# Stepwise mutation of a nanobody against a viral head-tail joining protein

The target is a viral head-tail joining protein.

Target sequence: MSIFTDAQRKTTEKIQQYGGALRVVRTSPVDEVTGTGGVDTIVGSGKAIQTEYSTRAIDGDKIKVGDKRLLVEASVVLQEDDKVQFAGKIWTVKRIEELNLDGNTRIFAKVQVRA

Starting nanobody, numbered sequentially rather than by an antibody scheme: EVQLQASGGGLVQAGGSLRLSCAASGSILGFYTMAWYRQSPGKERELVAKSWDSETYYADSVKGRFTISNDAAKNTVDLQMNSLKPEDTAVYYCNANLNGYFEGDDDDDQVWGQGTQVTVSS

Predicted starting complex, target first:
Amino acid sequence: MSIFTDAQRKTTEKIQQYGGALRVVRTSPVDEVTGTGGVDTIVGSGKAIQTEYSTRAIDGDKIKVGDKRLLVEASVVLQEDDKVQFAGKIWTVKRIEELNLDGNTRIFAKVQVRA
Amino acid sequence: EVQLQASGGGLVQAGGSLRLSCAASGSILGFYTMAWYRQSPGKERELVAKSWDSETYYADSVKGRFTISNDAAKNTVDLQMNSLKPEDTAVYYCNANLNGYFEGDDDDDQVWGQGTQVTVSS
Repeated sequence: MSIFTDAQRKTTEKIQQYGGALRVVRTSPVDEVTGTGGVDTIVGSGKAIQTEYSTRAIDGDKIKVGDKRLLVEASVVLQEDDKVQFAGKIWTVKRIEELNLDGNTRIFAKVQVRA
Repeated sequence: EVQLQASGGGLVQAGGSLRLSCAASGSILGFYTMAWYRQSPGKERELVAKSWDSETYYADSVKGRFTISNDAAKNTVDLQMNSLKPEDTAVYYCNANLNGYFEGDDDDDQVWGQGTQVTVSS
């Protein structure tokens, strides 16, 4: 067992302890002819902790006023532009930074989200 | 946003002991690495000790003399400094880093407290 596997386990435990529910939502494509689709479904779930960006980090370009950083447990798989339900809101994923120091062990993800 | 307040510095004779305390305001989450750094005049700031969960690291110059401890209930991190030497004279800073045990030099990943002066007389 590596130090990184142990770090993943400990980090997941803390996010589970202190975090809120996070759900990954995807909207099915809309068929323009039939008008079907466009339905939101939950395709993943887990826990996350919300933190704030510092005022120094907010540049109005990459990181905008109101953006939040989520600390997401390793079991949740996200992509840029995914929608997530968290803290009673729907957020768009803007950027994902995974902590994966050995290339094999995702410890957690720092995720920039925008409402 | 986490904010940090260091205290406990002062003047002490060589061989003495001193305990620094770093109080956090706001939420300190379990994956912040808490650390103490110090800076002497004319030198670069150096890491003294850091702690994440129950893992600790100490600079060689302080091993066996300094002990870092966290108190989640009080939201503090302390540095017990024993057998102090004049070389330990510095301004001491506490630091919280979102992933500093593994990586993370990003300004937004770190929070710094104000420094507290430690002076060790011979």

All structures and binding outcomes described here are computed predictions, not measurements.

## Step 1. D108E

D108E lengthens an acidic side chain in the binder's CDR3. The contacts of Asp108 are unknown, since the starting design cannot be placed reliably on the target. The mutation makes for a better predicted binder and is carried forward.

Glu108 forms a salt bridge with target Arg95 and a backbone hydrogen bond to target Arg69, although it lies near the like-charged target Glu97. The extra methylene probably helps the carboxylate reach this basic part of the target's strands.

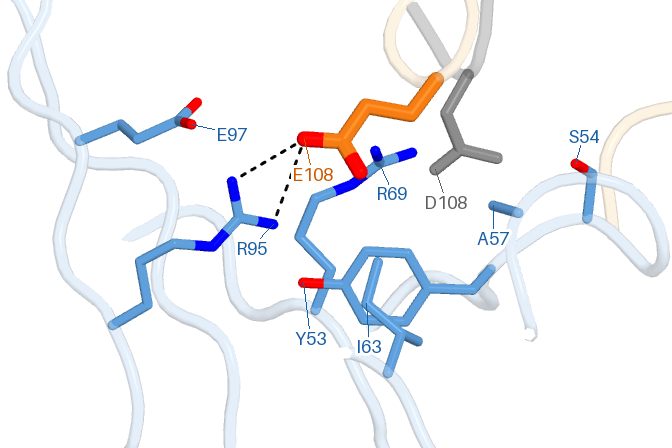
D108E near target Arg69, Arg95 and Glu97, with the old side chain in gray, the new one in orange and target residues in blue. The close-ups each come from a single predicted structure, whose polar contacts are dashed; some don't hold up in repeat predictions, and the text doesn't count them.

## Step 2. I28R, G30I, F102W

I28R and G30I alter CDR1, and F102W alters CDR3. Ile28 grazes target Ile49 and Thr51, the Gly30 backbone hydrogen-bonds to target Lys14, and Phe102 rests against target Ile3, Phe4, Ala7, Leu101 and Ile107.

Our calculations indicate that the combination strongly disfavors complex formation, and it is discarded. No dependable binding geometry emerges, and the loss cannot be traced to one mutation.

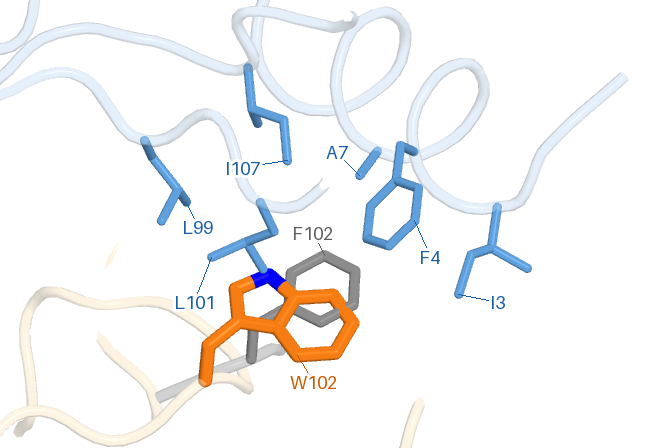
F102W beside target Ile3, Phe4, Ala7 and Leu101.

## Step 3. N97D

N97D adds a negative charge to CDR3, where Asn97 has no lasting contact with the target. Carrying it, the nanobody is predicted to bind more weakly than the running best, so Asn97 stays.

The variant's placement is uncertain, and contacts do not explain the result.

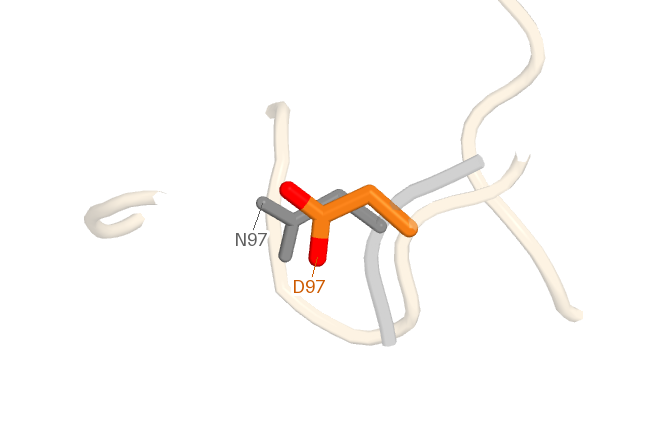
N97D, with no target residue near enough to draw.

## Step 4. D106S

D106S removes a CDR3 carboxylate that lies close to target Glu97. With this mutation, the modelled complex appears about as stable as the running best, which is retained.

Ser106 makes no persistent target contact. Any repulsion between the two acids seems to cost little.

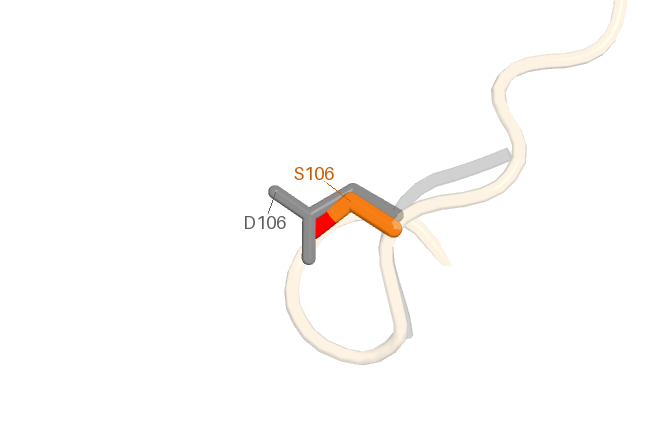
D106S, with no target residue within drawing distance.

## Step 5. D53E, F102V, D109R

D53E in CDR2 accompanies F102V and D109R in CDR3. Asp53 forms salt bridges with target Lys10 and Lys14, and Phe102 covers the nonpolar patch around target Ala7. Asp109 pairs with target Lys110, close to target Glu97.

Against the target, these mutations make for a far worse predicted binder and are dropped. The variant has no well-defined binding mode. A positive charge facing target Lys110 and the loss of an aromatic ring are plausible causes, but neither is tested alone.

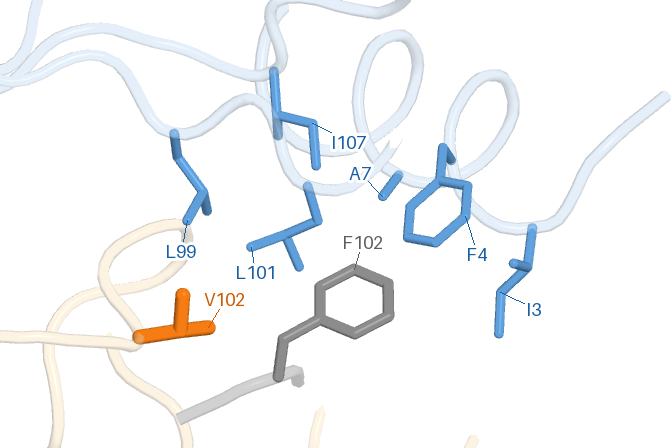
F102V, laid onto the earlier design's pose, near target Phe4, Ala7, Leu101 and Ile107.

## Step 6. F31Y, E55P, L98M

F31Y, E55P and L98M change CDR1, CDR2 and CDR3, respectively. Phe31 sits between the target's helix (Thr11, Lys14, Ile15) and strands (Leu71, Phe108). Glu55 pairs with target Lys10, and Leu98 lies against target Arg69 and Leu71.

The calculations indicate that this set greatly disfavors binding, and it is not kept. The nanobody can no longer be positioned with confidence. A hydroxyl in a largely nonpolar site, or the removal of a salt-bridging acid, could contribute.

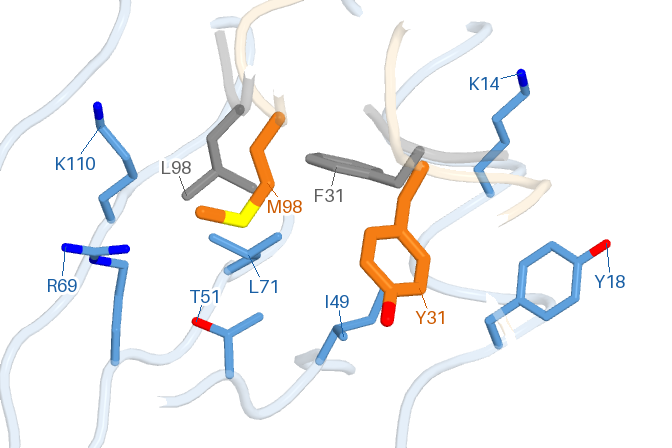
F31Y and L98M near target Lys14, Ile49, Arg69 and Leu71.

## Step 7. S27V, N99D, E108D

S27V in CDR1 joins N99D and E108D in CDR3. Ser27 brushes target Tyr18, Asn99 hydrogen-bonds to target Lys110, and Glu108 engages target Arg69 and Arg95.

The variant is expected to be a weaker binder than the running best and is set aside. Its contacts are unresolved. Because E108D undoes step 1, it may account for the decline, though the other mutations could share in it.

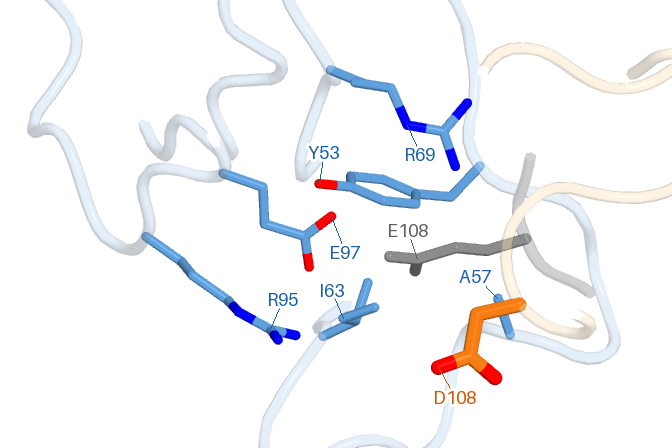
E108D near target Arg69, Arg95 and Glu97.

## Step 8. I28R, F31M

I28R and F31M both fall in CDR1. Ile28 lightly touches target Ile49 and Thr51, while Phe31 occupies the site around target Ile15, Leu71 and Phe108.

With the pair, the computed complex appears less stable than the running best, which stands. No reliable arrangement is found. Exchanging two relatively rigid side chains for flexible ones may loosen the fit of this version of the loop.

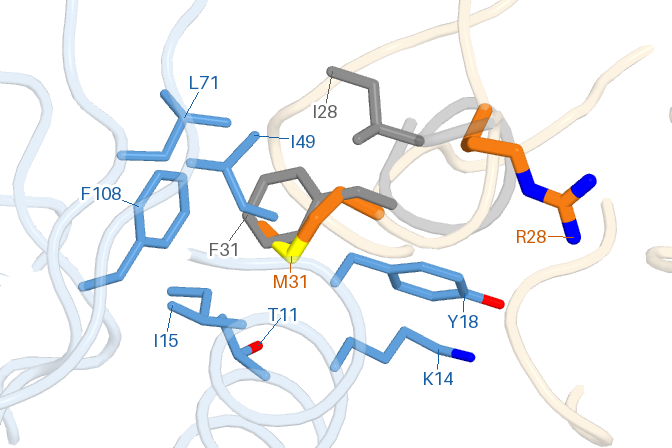
F31M and I28R near target Ile15, Tyr18, Ile49 and Phe108.

## Step 9. L29F, E55D

L29F enlarges a CDR1 residue that has no consistent target contact, and E55D shortens the CDR2 acid paired with target Lys10. Together they make for a better binder in the prediction, and both are carried forward.

Asp55 keeps the salt bridge, and Phe29 still has no regular partner on the target. Nearby, binder Ile28 now packs against target Tyr18 and Ile49. A small shift in CDR1 or a better-placed ion pair might be responsible, but the two mutations are not separated.

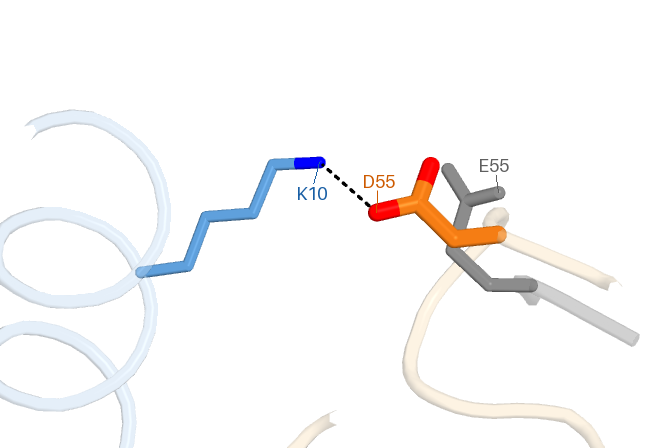
E55D beside target Lys10.

## Step 10. I28R, F31M, F102W

I28R and F31M in CDR1 are now combined with F102W in CDR3. Ile28 contacts target Tyr18 and Ile49, Phe31 lies between the target's helix and strands, and Phe102 covers the patch around target Ala7.

Our calculations indicate that the trio strongly disfavors complex formation, and it is rejected. Without a trustworthy model of the complex, no particular contact can be blamed.

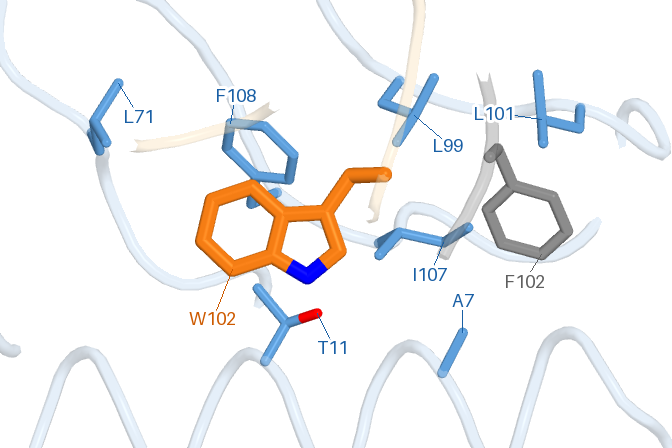
F102W near target Ala7, Thr11, Leu99 and Ile107.

## Step 11. F102W

F102W is made alone, enlarging the CDR3 ring that touches target Ile3, Phe4, Ala7, Leu101 and Ile107. The variant is predicted to bind about as well as the running best, and Phe102 stays.

Trp102 gains target Leu99 and gives up target Ile3, apparently an even exchange of nonpolar contacts. Tryptophan by itself therefore does not explain the loss in step 10.

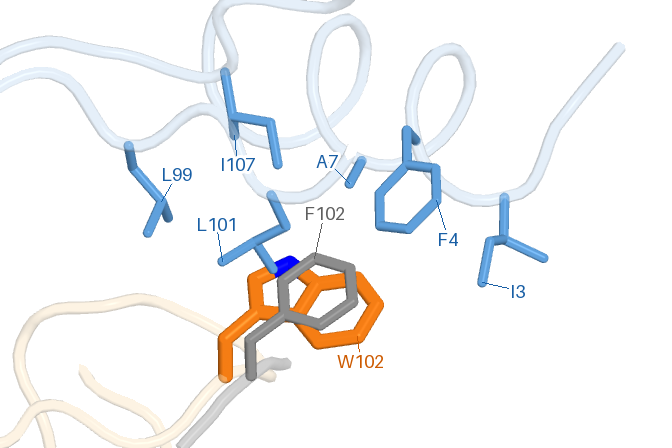
F102W among target Ile3, Phe4, Ala7, Leu99 and Leu101.

## Step 12. I28R, G30I, F31M

I28R, G30I and F31M rework CDR1. Ile28 lies against target Tyr18 and Ile49, the Gly30 backbone hydrogen-bonds to target Lys14, and Phe31 touches target Thr11, Lys14, Ile15, Ile49, Leu71 and Phe108. Carrying all three mutations, the modelled complex appears more stable than the running best, and they are adopted.

Arg28 hydrogen-bonds to the backbone of target Tyr18 and touches target Ile49, Ile30 packs against both, and Met31 keeps all of the phenylalanine's partners except Ile49. Binder Val2 now meets target Glu52 and Ser54, and binder Ser27 hydrogen-bonds to the Glu52 backbone, while binder Asp53 loses its salt bridge to target Lys10.

Given steps 8 and 10, Ile30 may supply nonpolar packing that makes the other two mutations useful. Yet G30I is also present in step 2, so the benefit seems to depend on the combination.

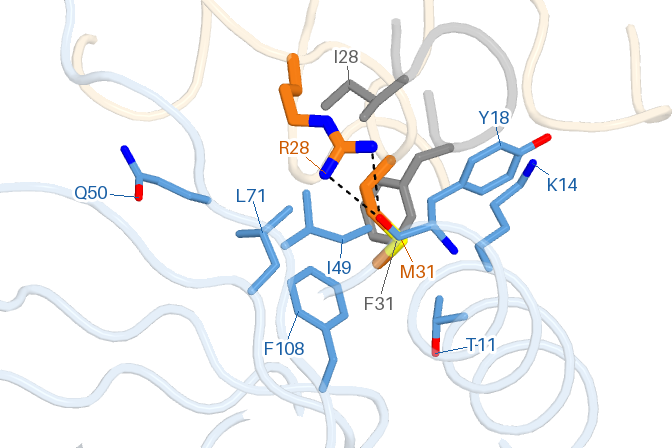
F31M and I28R near target Lys14, Tyr18, Ile49 and Leu71.

## Step 13. I30A, F102Y

I30A trims the CDR1 side chain lying on target Tyr18 and Ile49. F102Y adds a hydroxyl to the CDR3 ring, which now contacts target Ala7, Leu99 and Ile107. The two make for a much worse predicted binder and are discarded.

Ala30 reaches only target Tyr18, and binder Arg28 loses its hydrogen bond to that residue's backbone. Tyr102 touches target Ala7 and Leu101 but no longer Leu99 or Ile107. Poorer nonpolar packing at either site, or both, is the likely cause.

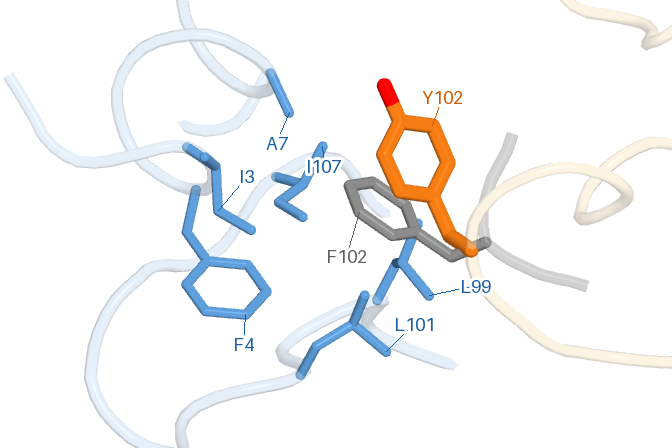
F102Y near target Ala7, Leu99, Leu101 and Ile107.

## Step 14. Y32V, N99E, D107T

Y32V in CDR1 comes with N99E and D107T in CDR3. Tyr32 hydrogen-bonds to target Arg69 and Asn99 to target Lys110, while Asp107 only skims target Arg56.

The calculations indicate that these mutations heavily disfavor association, and the running best is unchanged. The variant has no convincing placement. Valine cannot make a side-chain hydrogen bond as tyrosine can, which may matter, but the individual effects are unknown.

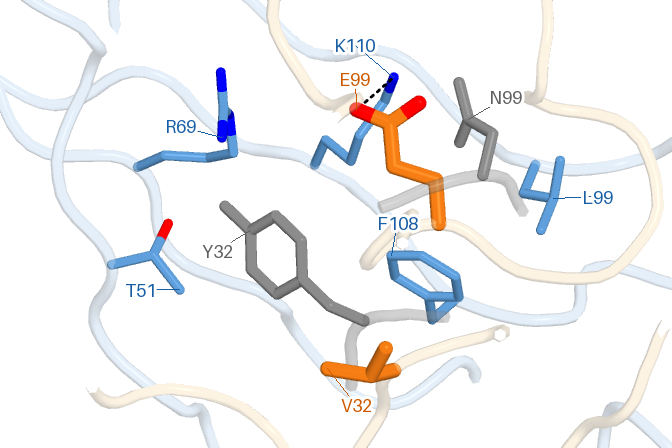
N99E and Y32V near target Thr51, Arg69 and Lys110.

## Step 15. N97D

N97D is applied to the current CDR3, where Asn97 still lacks a stable target contact. Predicted binding is about the same as for the running best, and the mutation is not adopted.

Asp97 also finds no steady partner on the target. The contrast with step 3 suggests that tolerance of this charge depends on the rest of the binder.

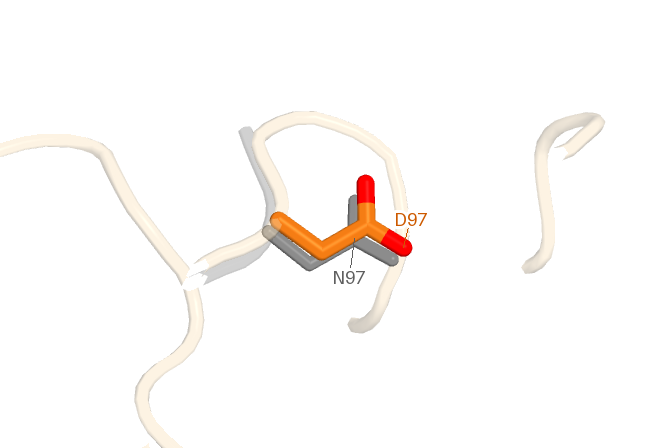
N97D, with no target residue close enough to show.

## Step 16. F102W

F102W is made in the design with the reworked CDR1, where Phe102 touches target Ala7, Leu99 and Ile107. The computed complex appears more stable than the running best, and the mutation is carried forward.

Trp102 packs against target Ala7, Thr11 and Leu99, and binder Glu1 gains a hydrogen bond to target Thr55. The same mutation is neutral in step 11, so the CDR1 changes probably seat the nanobody in a way that lets the larger ring span helix and strand.

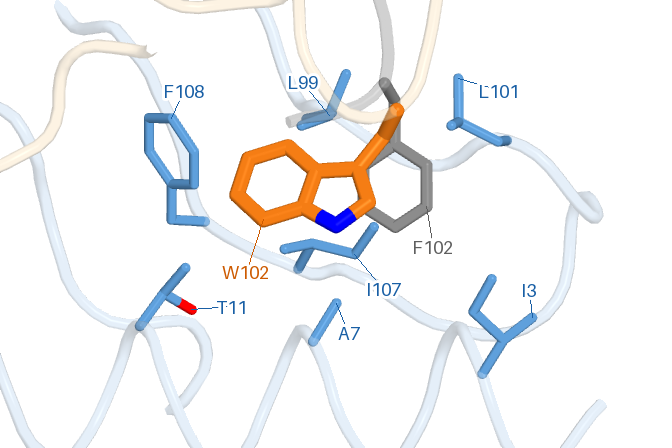
F102W among target Ala7, Thr11, Leu99 and Ile107.

## Step 17. E103A

E103A truncates a CDR3 residue that leans on target Leu101. Against the target, it makes for a worse predicted binder, so Glu103 is retained.

Ala103 still touches target Leu101, but contacts shift elsewhere. Binder Val2 leaves target Glu52, binder Arg28 leaves target Ile49, and binder Leu98 exchanges target Arg69 for Phe108. The glutamate may thus help set the binder's orientation, since its local contact does not explain the loss.

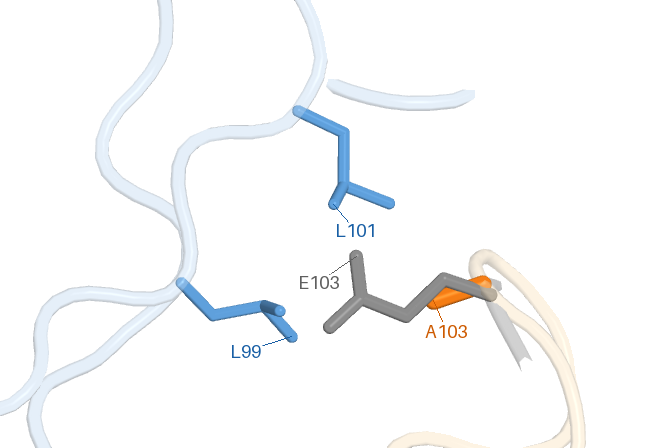
E103A beside target Leu99 and Leu101.

## The overall best design

The design from step 16 is the overall best: EVQLQASGGGLVQAGGSLRLSCAASGSRFIMYTMAWYRQSPGKERELVAKSWDSDTYYADSVKGRFTISNDAAKNTVDLQMNSLKPEDTAVYYCNANLNGYWEGDDDEDQVWGQGTQVTVSS

It carries I28R, L29F, G30I, F31M, E55D, F102W and D108E. It is predicted to bind far better than the starting nanobody, and its interface is modelled with confidence.

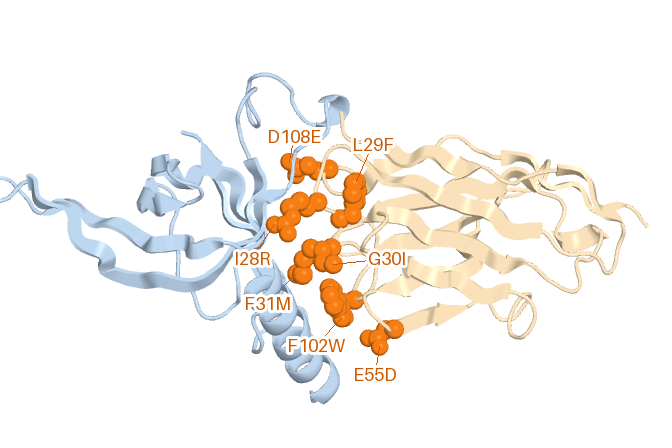
The whole final complex, with the target in pale blue, the binder in pale orange and side chains that differ from the start as orange spheres.

## What the target wants from a binder

The predictions favor nonpolar packing at three sites: binder Ile30 on target Tyr18 and Ile49, binder Met31 among target Ile15, Leu71 and Phe108, and binder Trp102 across target Ala7, Thr11 and Leu99. These choices appear interdependent. Binder Arg28, Ile30 and Met31 are favored as a set, and tryptophan outperforms phenylalanine only once they are present. Binder Trp52 and Leu98 add packing against the target's helix and strands, respectively.

Around these sites, the models favor acids that reach the target's basic residues. Binder Asp53 and Asp55 pair with target Lys14 and Lys10, and binder Asp106 and Asp109 with target Lys110, although Asp106 appears dispensable when tested. At binder position 108, facing target Arg95, glutamate is preferred to aspartate. Binder Tyr32 and Asn99 supply hydrogen bonds to target Arg69 and Lys110.

The predictions argue against trimming binder Glu103 to alanine. On the weaker evidence of combined mutations, they also discourage alanine at binder position 30, tyrosine at 31 or 102, valine at 32 or 102, proline at 55, an acid at 99 and a positive charge at 109.